# Mutating a nanobody against a ribbon-helix-helix protein

## The starting design

The starting design was a 116-residue nanobody (VHH), seated against a mostly helical surface of a ribbon-helix-helix domain-containing protein from Alphaproteobacteria. All structures and binding outcomes here were computed, and none was measured.

Target sequence: MTRPVKRSLTLRGHRTSVSLEDDFWRAFREIAEEKELPINALAAEIDAQRDLQAGLATAIRLYVLNHYRNKSAPS

Starting nanobody: QVQLQESGGGLVQAGGSLRLSCVASGRISDSNAMVWFRQAPGKERKFVAAILGDVTNYAESVKGRFTISRDNAKNTVHLQMNSLKPEDTAVYYCHSFNFRTKQEYWGKGTQVTVSS

The two are predicted to dock like this:
Amino acid sequence: MTRPVKRSLTLRGHRTSVSLEDDFWRAFREIAEEKELPINALAAEIDAQRDLQAGLATAIRLYVLNHYRNKSAPS
Amino acid sequence: QVQLQESGGGLVQAGGSLRLSCVASGRISDSNAMVWFRQAPGKERKFVAAILGDVTNYAESVKGRFTISRDNAKNTVHLQMNSLKPEDTAVYYCHSFNFRTKQEYWGKGTQVTVSS
């Protein structure tokens, strides 16, 4: 896993940043493209649904993991 | 080409513990998600636990009882299963998915049987 890099996002008009590794960030962008959503819109959805004890970067990592997990074994 | 080999399955009484291992033969990087699935007879394969880097995730039915971990030096992923129940009886499969290459691999599975 490469080092986390600070990534800029805009959530509902507010700028924020997350530190994500290149492979996670690339996978996240690919998921947004697959869903035909702007990356900021997908991030806003994740932010709205996340556990308040988890940071946004962690929530995005979990989202990426769950997306590919669900592709491998639907249940 | 990566080959995955599970071990550590067997017969155990309810309330007992087992530790599963999955050894990869070939290059596995931190870009690989390592996942445990299980399949009970006549049922679909179901998610159990996953690890990618330092991030872990668990099926609700196993939270607090199972722990996934990885040993990068040995190319191995473990599943520590505590407080086992008869409903945990299944063939447990190791799965690897690489986010960069989109390649995925499956092990052949190891049987876990929990008797009452």

Residues are numbered sequentially along each chain, without an antibody numbering scheme. The binder's CDR2 laid Ala50, Leu52, Val55 and Asn57 across a patch formed by target Phe24, Arg61, Leu62, Leu65 and Asn66. From CDR3, Phe97 and Phe99 leaned on target Tyr68, while Arg100 and Lys102 paired with target Asp23 and Glu30. In CDR1, Asp30 touched target Met1 and Ser31 hydrogen-bonded to target Asp23.

Each step was compared with the parent sequence, meaning the best design up to that point. Mutations always refer to the binder.

## Step 1: A50G/R100D

Ala50 in CDR2 rested against target Leu65. Arg100 in CDR3 formed a salt bridge with target Asp23, although it also lay near the positive Arg26. In the A50G/R100D variant, the predicted bond with the target was weaker than in the parent sequence.

The variant could not be placed reliably on the target. Glycine removed a methyl group from a hydrophobic contact and aspartate reversed the charge facing Asp23, so either could have been responsible. Neither was kept.

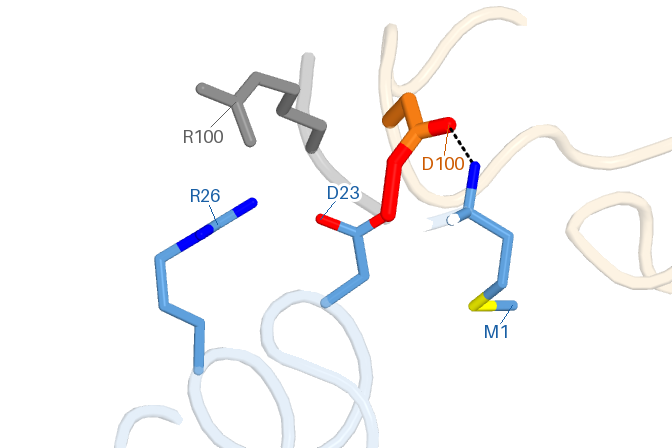
R100D near target Met1, Asp23 and Arg26, with the old side chain in gray, the new one in orange and target residues in blue. In every panel, a dashed line is a polar contact in that particular model; the text counts only contacts that most of the models share.

## Step 2: T56D

Thr56 in CDR2 only grazed target Leu62. T56D yielded a binder predicted to grip the target about as firmly as the parent sequence did.

Asp56 made the same marginal contact, which suggests a position too peripheral for its charge to matter much. The salt bridge from binder Arg100 to target Asp23 disappeared in this model, for no evident reason. Thr56 stayed.

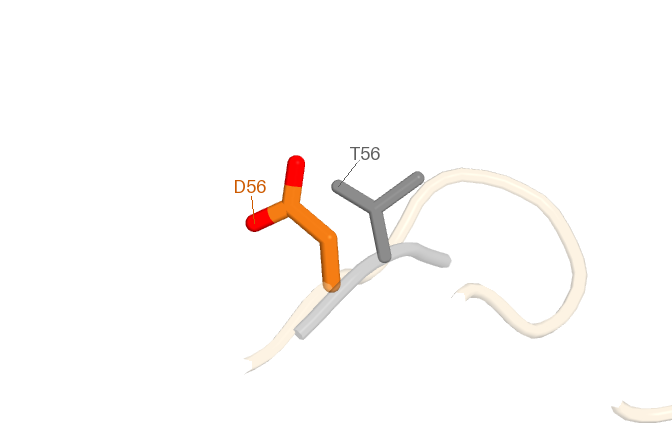
T56D, with no target residue close enough to be drawn.

## Step 3: K102F

Lys102 in CDR3 formed a salt bridge with target Glu30 and lay against Tyr68. K102F versus the parent sequence came out weaker in the prediction.

No dependable binding arrangement emerged. A phenyl ring could in principle pack beside a tyrosine, but it offers nothing to a carboxylate, and losing the charge pair was the likely cost. Lys102 was retained.

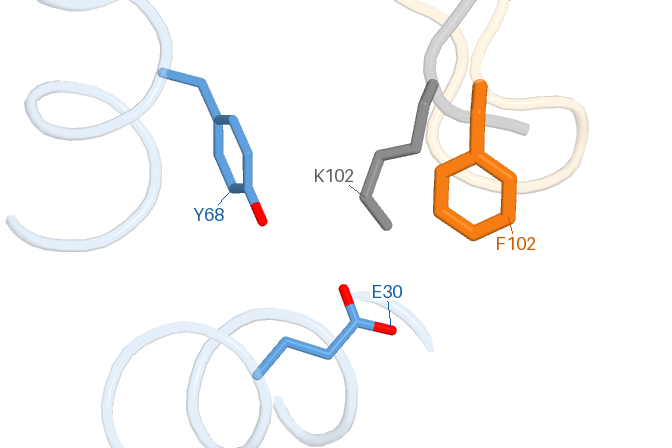
K102F overlaid on the parent's pose, with target Glu30 and Tyr68.

## Step 4: F99I

Phe99 in CDR3 sat against target Ala27 and Tyr68. Benchmarked against the parent sequence, the F99I variant ranked far higher for predicted binding.

Ile99 kept the contact with Tyr68 and touched Asp23 in place of Ala27. Isoleucine is still hydrophobic but is more compact than phenylalanine, and it may have let the loop settle more comfortably between the two target helices. F99I became the parent sequence.

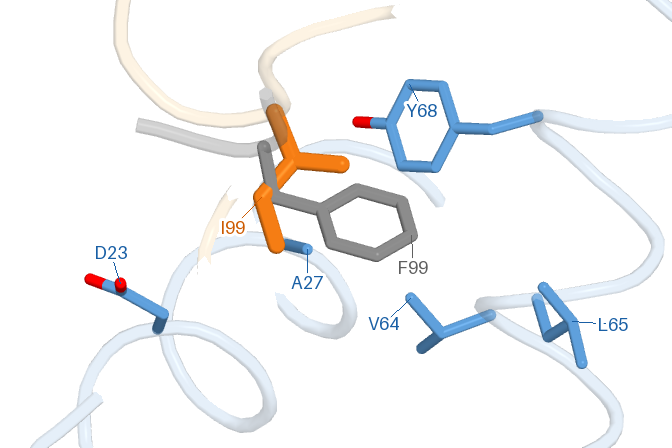
F99I among target Asp23, Ala27, Val64, Leu65 and Tyr68.

## Step 5: S31N/G53A

Ser31 in CDR1 hydrogen-bonded to target Asp23, and Gly53 in CDR2 brushed Met1. In the S31N/G53A variant, the modelled bond with the target was about as strong as in the parent sequence.

Asn31 preserved the hydrogen bond and also packed against Asp23, while Ala53 reached Met1 and Phe24. Asparagine, like serine, is a neutral hydrogen-bond donor, so it plausibly did the same job. The added contacts brought no net gain, and the pair was not carried forward.

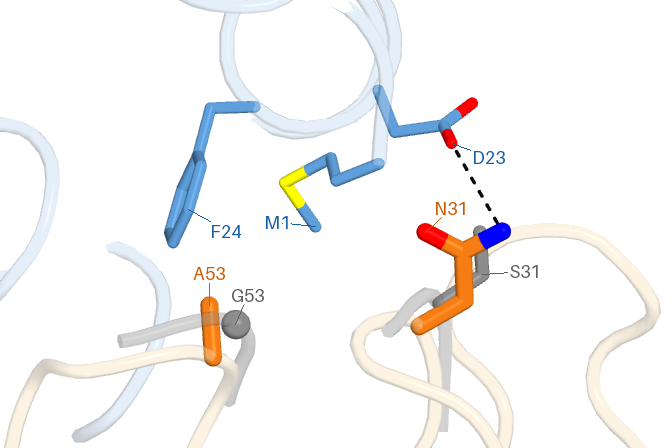
S31N/G53A with target Met1, Asp23 and Phe24.

## Step 6: I99Y

Ile99 was nestled against target Asp23 and Tyr68. I99Y yielded a binder expected to grip the target far less firmly than the parent sequence.

The prediction did not settle on a trustworthy complex. Tyrosine brought back an aromatic ring and added a hydroxyl. Together with the result for phenylalanine, this suggested limited room at position 99. Ile99 stayed.

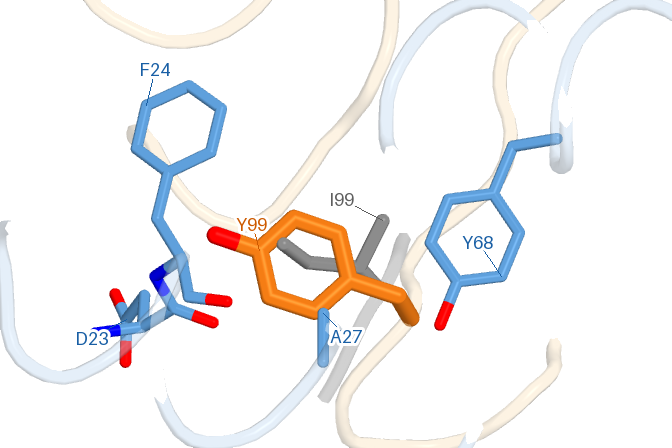
I99Y with target Asp23, Phe24, Ala27 and Tyr68.

## Step 7: S31D

This step changed Ser31 alone, the CDR1 hydrogen-bond partner of target Asp23. Against the parent sequence, S31D was computed to bind more weakly.

Asp31 still touched Asp23, but the hydrogen bond was gone and two negative charges now sat together. Unlike the similarly sized asparagine, a charged aspartate cannot donate a side-chain hydrogen bond, so chemistry was a likelier cause than size. Ser31 was kept.

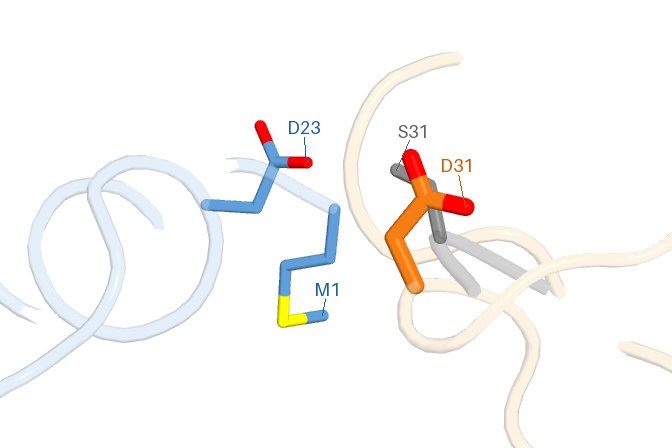
S31D beside target Met1 and Asp23.

## Step 8: K102E

In the parent sequence, Lys102 still paired with target Glu30. The K102E variant ranked lower than that parent for predicted binding.

Glu102 stayed near Glu30, where an attraction had presumably become a repulsion. The mutation was dropped.

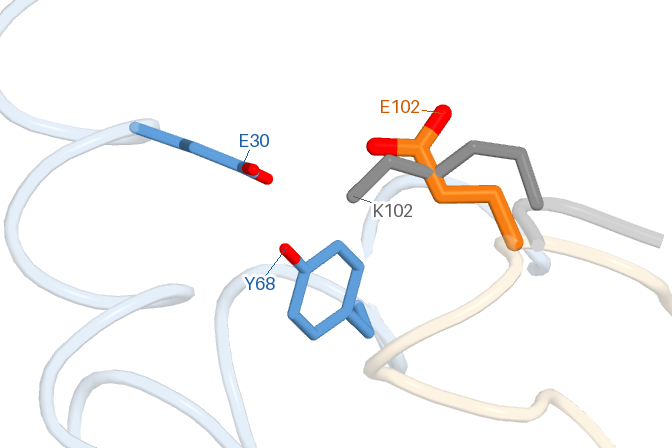
K102E with target Glu30 and Tyr68.

## Step 9: K102D

The same lysine, bridged to target Glu30, was next replaced with the shorter acid. In the K102D variant, the computed bond with the target was weaker than in the parent sequence.

Asp102 made no consistent contact with the target, so a close clash of charges was apparently not needed for binding to suffer in the model. What phenylalanine, glutamate and aspartate shared was the loss of the salt bridge, which pointed to a need for a long, positive side chain. Lys102 remained.

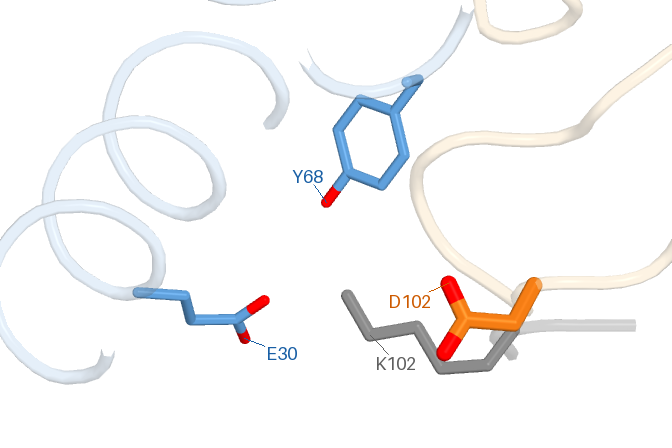
K102D with target Glu30 and Tyr68.

## Step 10: I99V

Ile99, in contact with target Asp23 and Tyr68, was shortened by one carbon. I99V yielded a binder predicted to hold the target less firmly than the parent sequence.

Val99 touched the same residues, so the identity of its partners did not explain the drop. Valine probably filled the space less completely. With the rings apparently too bulky and valine too small, isoleucine stayed.

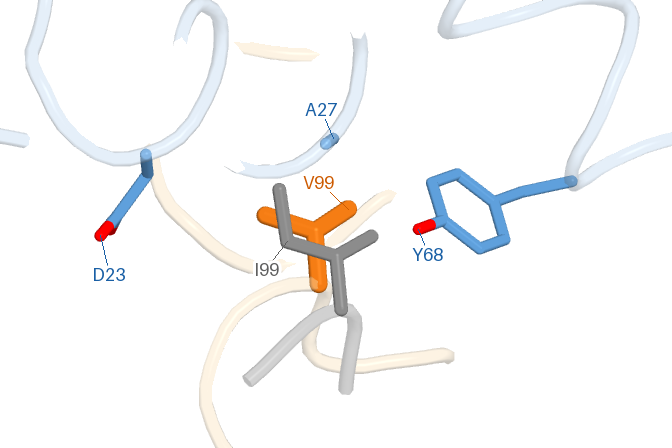
I99V with target Asp23, Ala27 and Tyr68.

## Step 11: R100E

Arg100 lay against target Asp23 and formed a salt bridge with it, while sitting close to the like-charged Arg26. R100E versus the parent sequence was weaker in the model.

Glu100 swapped these relationships, bridging to Arg26 while pressing a negative charge against Asp23. The trade was evidently uneven, perhaps because target Asp22 adds to the local negative charge. This fitted step 1, though it could not clear A50G of a role there. Arg100 was retained.

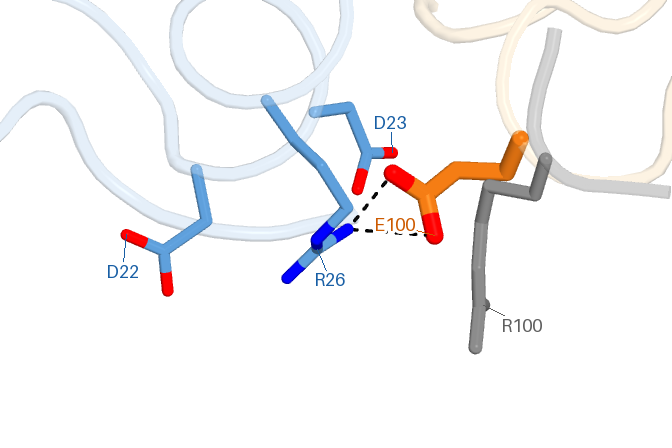
R100E with target Asp22, Asp23 and Arg26.

## Step 12: G53D

Gly53 in CDR2 made only glancing contact with target Met1. Benchmarked against the parent sequence, the G53D variant ranked about equally for predicted binding.

Asp53 lay against Met1 and Phe24, as alanine had, but also came near the negative Glu21. Extra packing and repulsion may have cancelled, or the position may simply have mattered little. Gly53 stayed.

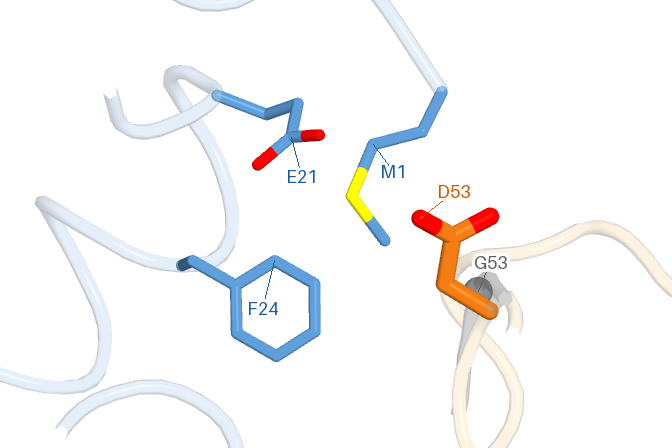
G53D with target Met1, Glu21 and Phe24.

## Step 13: D30W/A33E

Both mutations fell in CDR1, where Asp30 touched target Met1 and Ala33 had no lasting contact with the target. In the D30W/A33E variant, the predicted bond with the target was stronger than in the parent sequence.

Trp30 continued to touch Met1. Glu33 reached target Leu65, Tyr68 and Arg69 and hydrogen-bonded to the backbone of Arg69, while binder Val55 gained contact with Leu65. The longer side chain at 33 may have filled unused space along the helix, and removing Asp30 may also have helped near an acidic surface. Their shares could not be separated, and both entered the parent sequence.

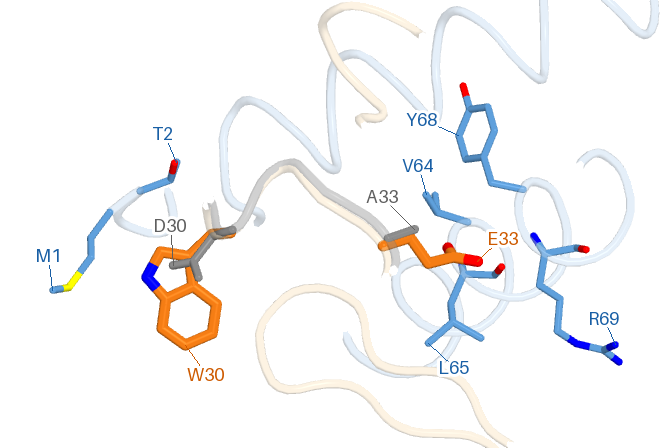
D30W/A33E with target Met1, Thr2, Val64, Leu65, Tyr68 and Arg69.

## Step 14: S31Y

Ser31, now next to Trp30, still hydrogen-bonded to target Asp23. S31Y yielded a binder expected to grip the target less firmly than the parent sequence.

Tyr31 spread across target Thr2, Glu21 and Asp23 without making that hydrogen bond. Other binder residues shifted too: Trp30 left Met1 for Thr2 and Phe24, Leu52 gained Val64, and Val55 lost Leu62. The ring seemed to have unsettled its surroundings while giving up a useful polar contact. Ser31 was kept.

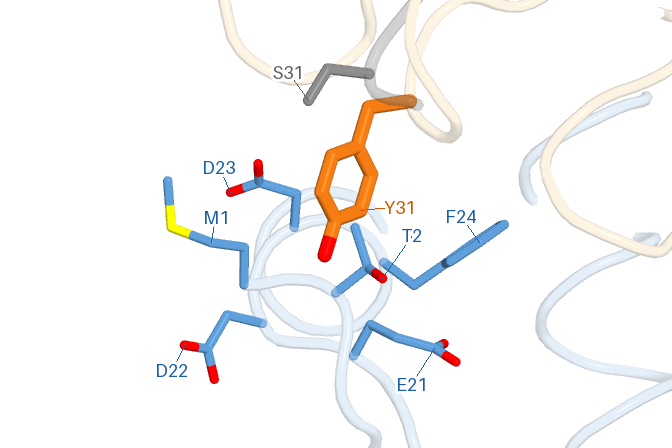
S31Y with target Met1, Thr2, Glu21, Asp22, Asp23 and Phe24.

## Step 15: W30S

Trp30 in CDR1 rested on Met1, at the target's N terminus. Against the parent sequence, W30S was computed to bind more strongly.

Ser30 left Met1 and only skimmed Asp23, so the contacts did not account for the gain. A large ring against a potentially mobile chain end may have offered little. This suggested that step 13 had owed more to Glu33, or to losing Asp30, than to tryptophan itself. W30S was carried forward.

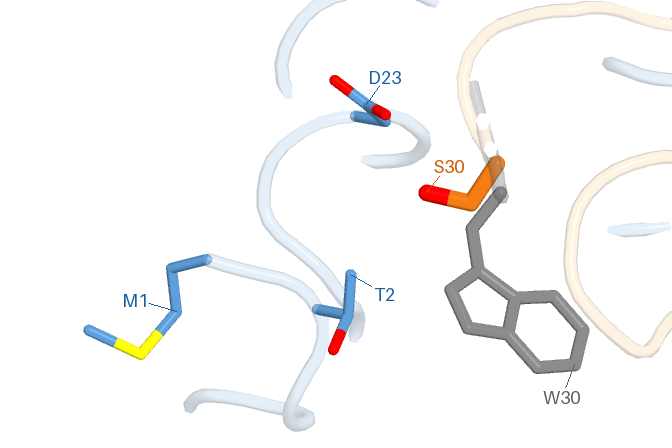
W30S with target Met1, Thr2 and Asp23.

## Step 16: S31D

Aspartate again replaced Ser31, the hydrogen-bond partner of target Asp23, this time with Ser30 and Glu33 present. The S31D variant ranked below the parent sequence for predicted binding.

Asp31 once more put a negative charge beside Asp23. Binder Ser30 picked up a hydrogen bond to Asp23 and Phe97 reached target Lys71, but Ile99 lost its contact with Asp23. The substitute hydrogen bond apparently could not offset the repulsion, and Ser31 stayed.

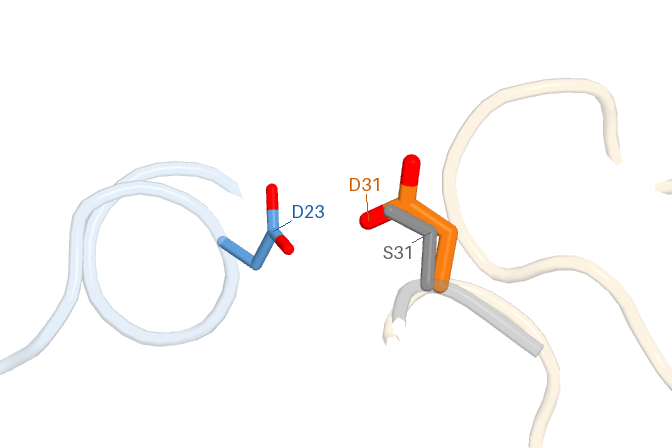
S31D beside target Asp23.

## Step 17: S29T

Ser29 in CDR1 had no persistent contact with the target. In the S29T variant, the modelled bond with the target was about as strong as in the parent sequence.

Thr29 did not engage the target either, so its extra methyl group probably had nothing to act on. The mutation was not adopted.

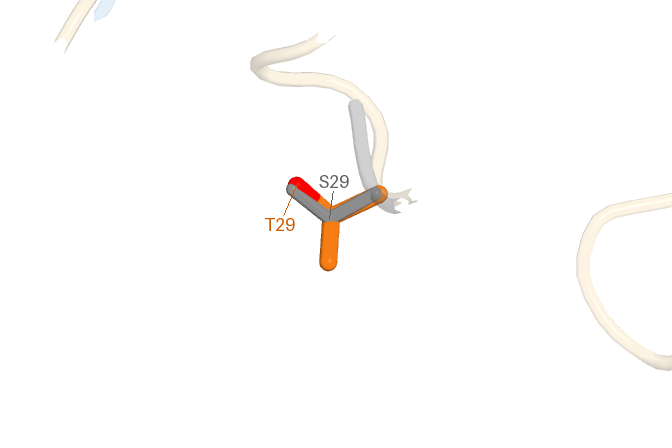
S29T, with no target residue close enough to be drawn.

## The final design

The best design was the one from step 15, carrying D30S/A33E/F99I. It was predicted to bind far better than the starting design, and its interface was modelled with confidence.

Final nanobody: QVQLQESGGGLVQAGGSLRLSCVASGRISSSNEMVWFRQAPGKERKFVAAILGDVTNYAESVKGRFTISRDNAKNTVHLQMNSLKPEDTAVYYCHSFNIRTKQEYWGKGTQVTVSS

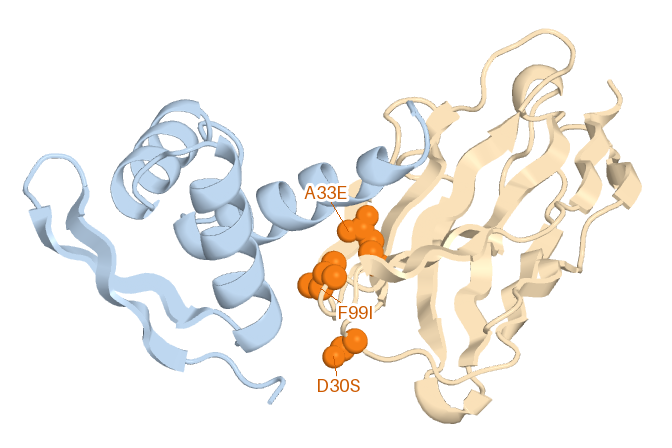
The whole final complex, with the target in pale blue, the binder in pale orange and the side chains that differ from the start as orange spheres.

## What this target wants from a binder

The predictions favored a hydrophobic center with well-matched polar residues around it. Binder Ala50, Leu52 and Val55 covered target Leu65, with the latter two also reaching Phe24, while Phe97 and Ile99 met Tyr68. Binder Asn57 and His95 hydrogen-bonded to target Asn66 and Ser72. Of these positions only 99 was varied alone, and it favored a medium-sized aliphatic side chain: isoleucine outdid valine and both aromatics tried.

Facing the target's acids, the models preferred positive Arg100 at Asp22 and Asp23, positive Lys102 at Glu30, and a small neutral hydrogen-bond donor such as Ser31 at Asp23. Glu33 fitted along target Leu65, Tyr68 and Arg69, though its benefit was never isolated. Position 30 did better with serine than with tryptophan, while 29, 53 and 56 tolerated the changes tried.

The predictions argued against acids at binder positions 31, 100 and 102, and against aromatic rings at 31, 99 and 102. Added contact with the target's N terminus was no reliable route to better predicted binding.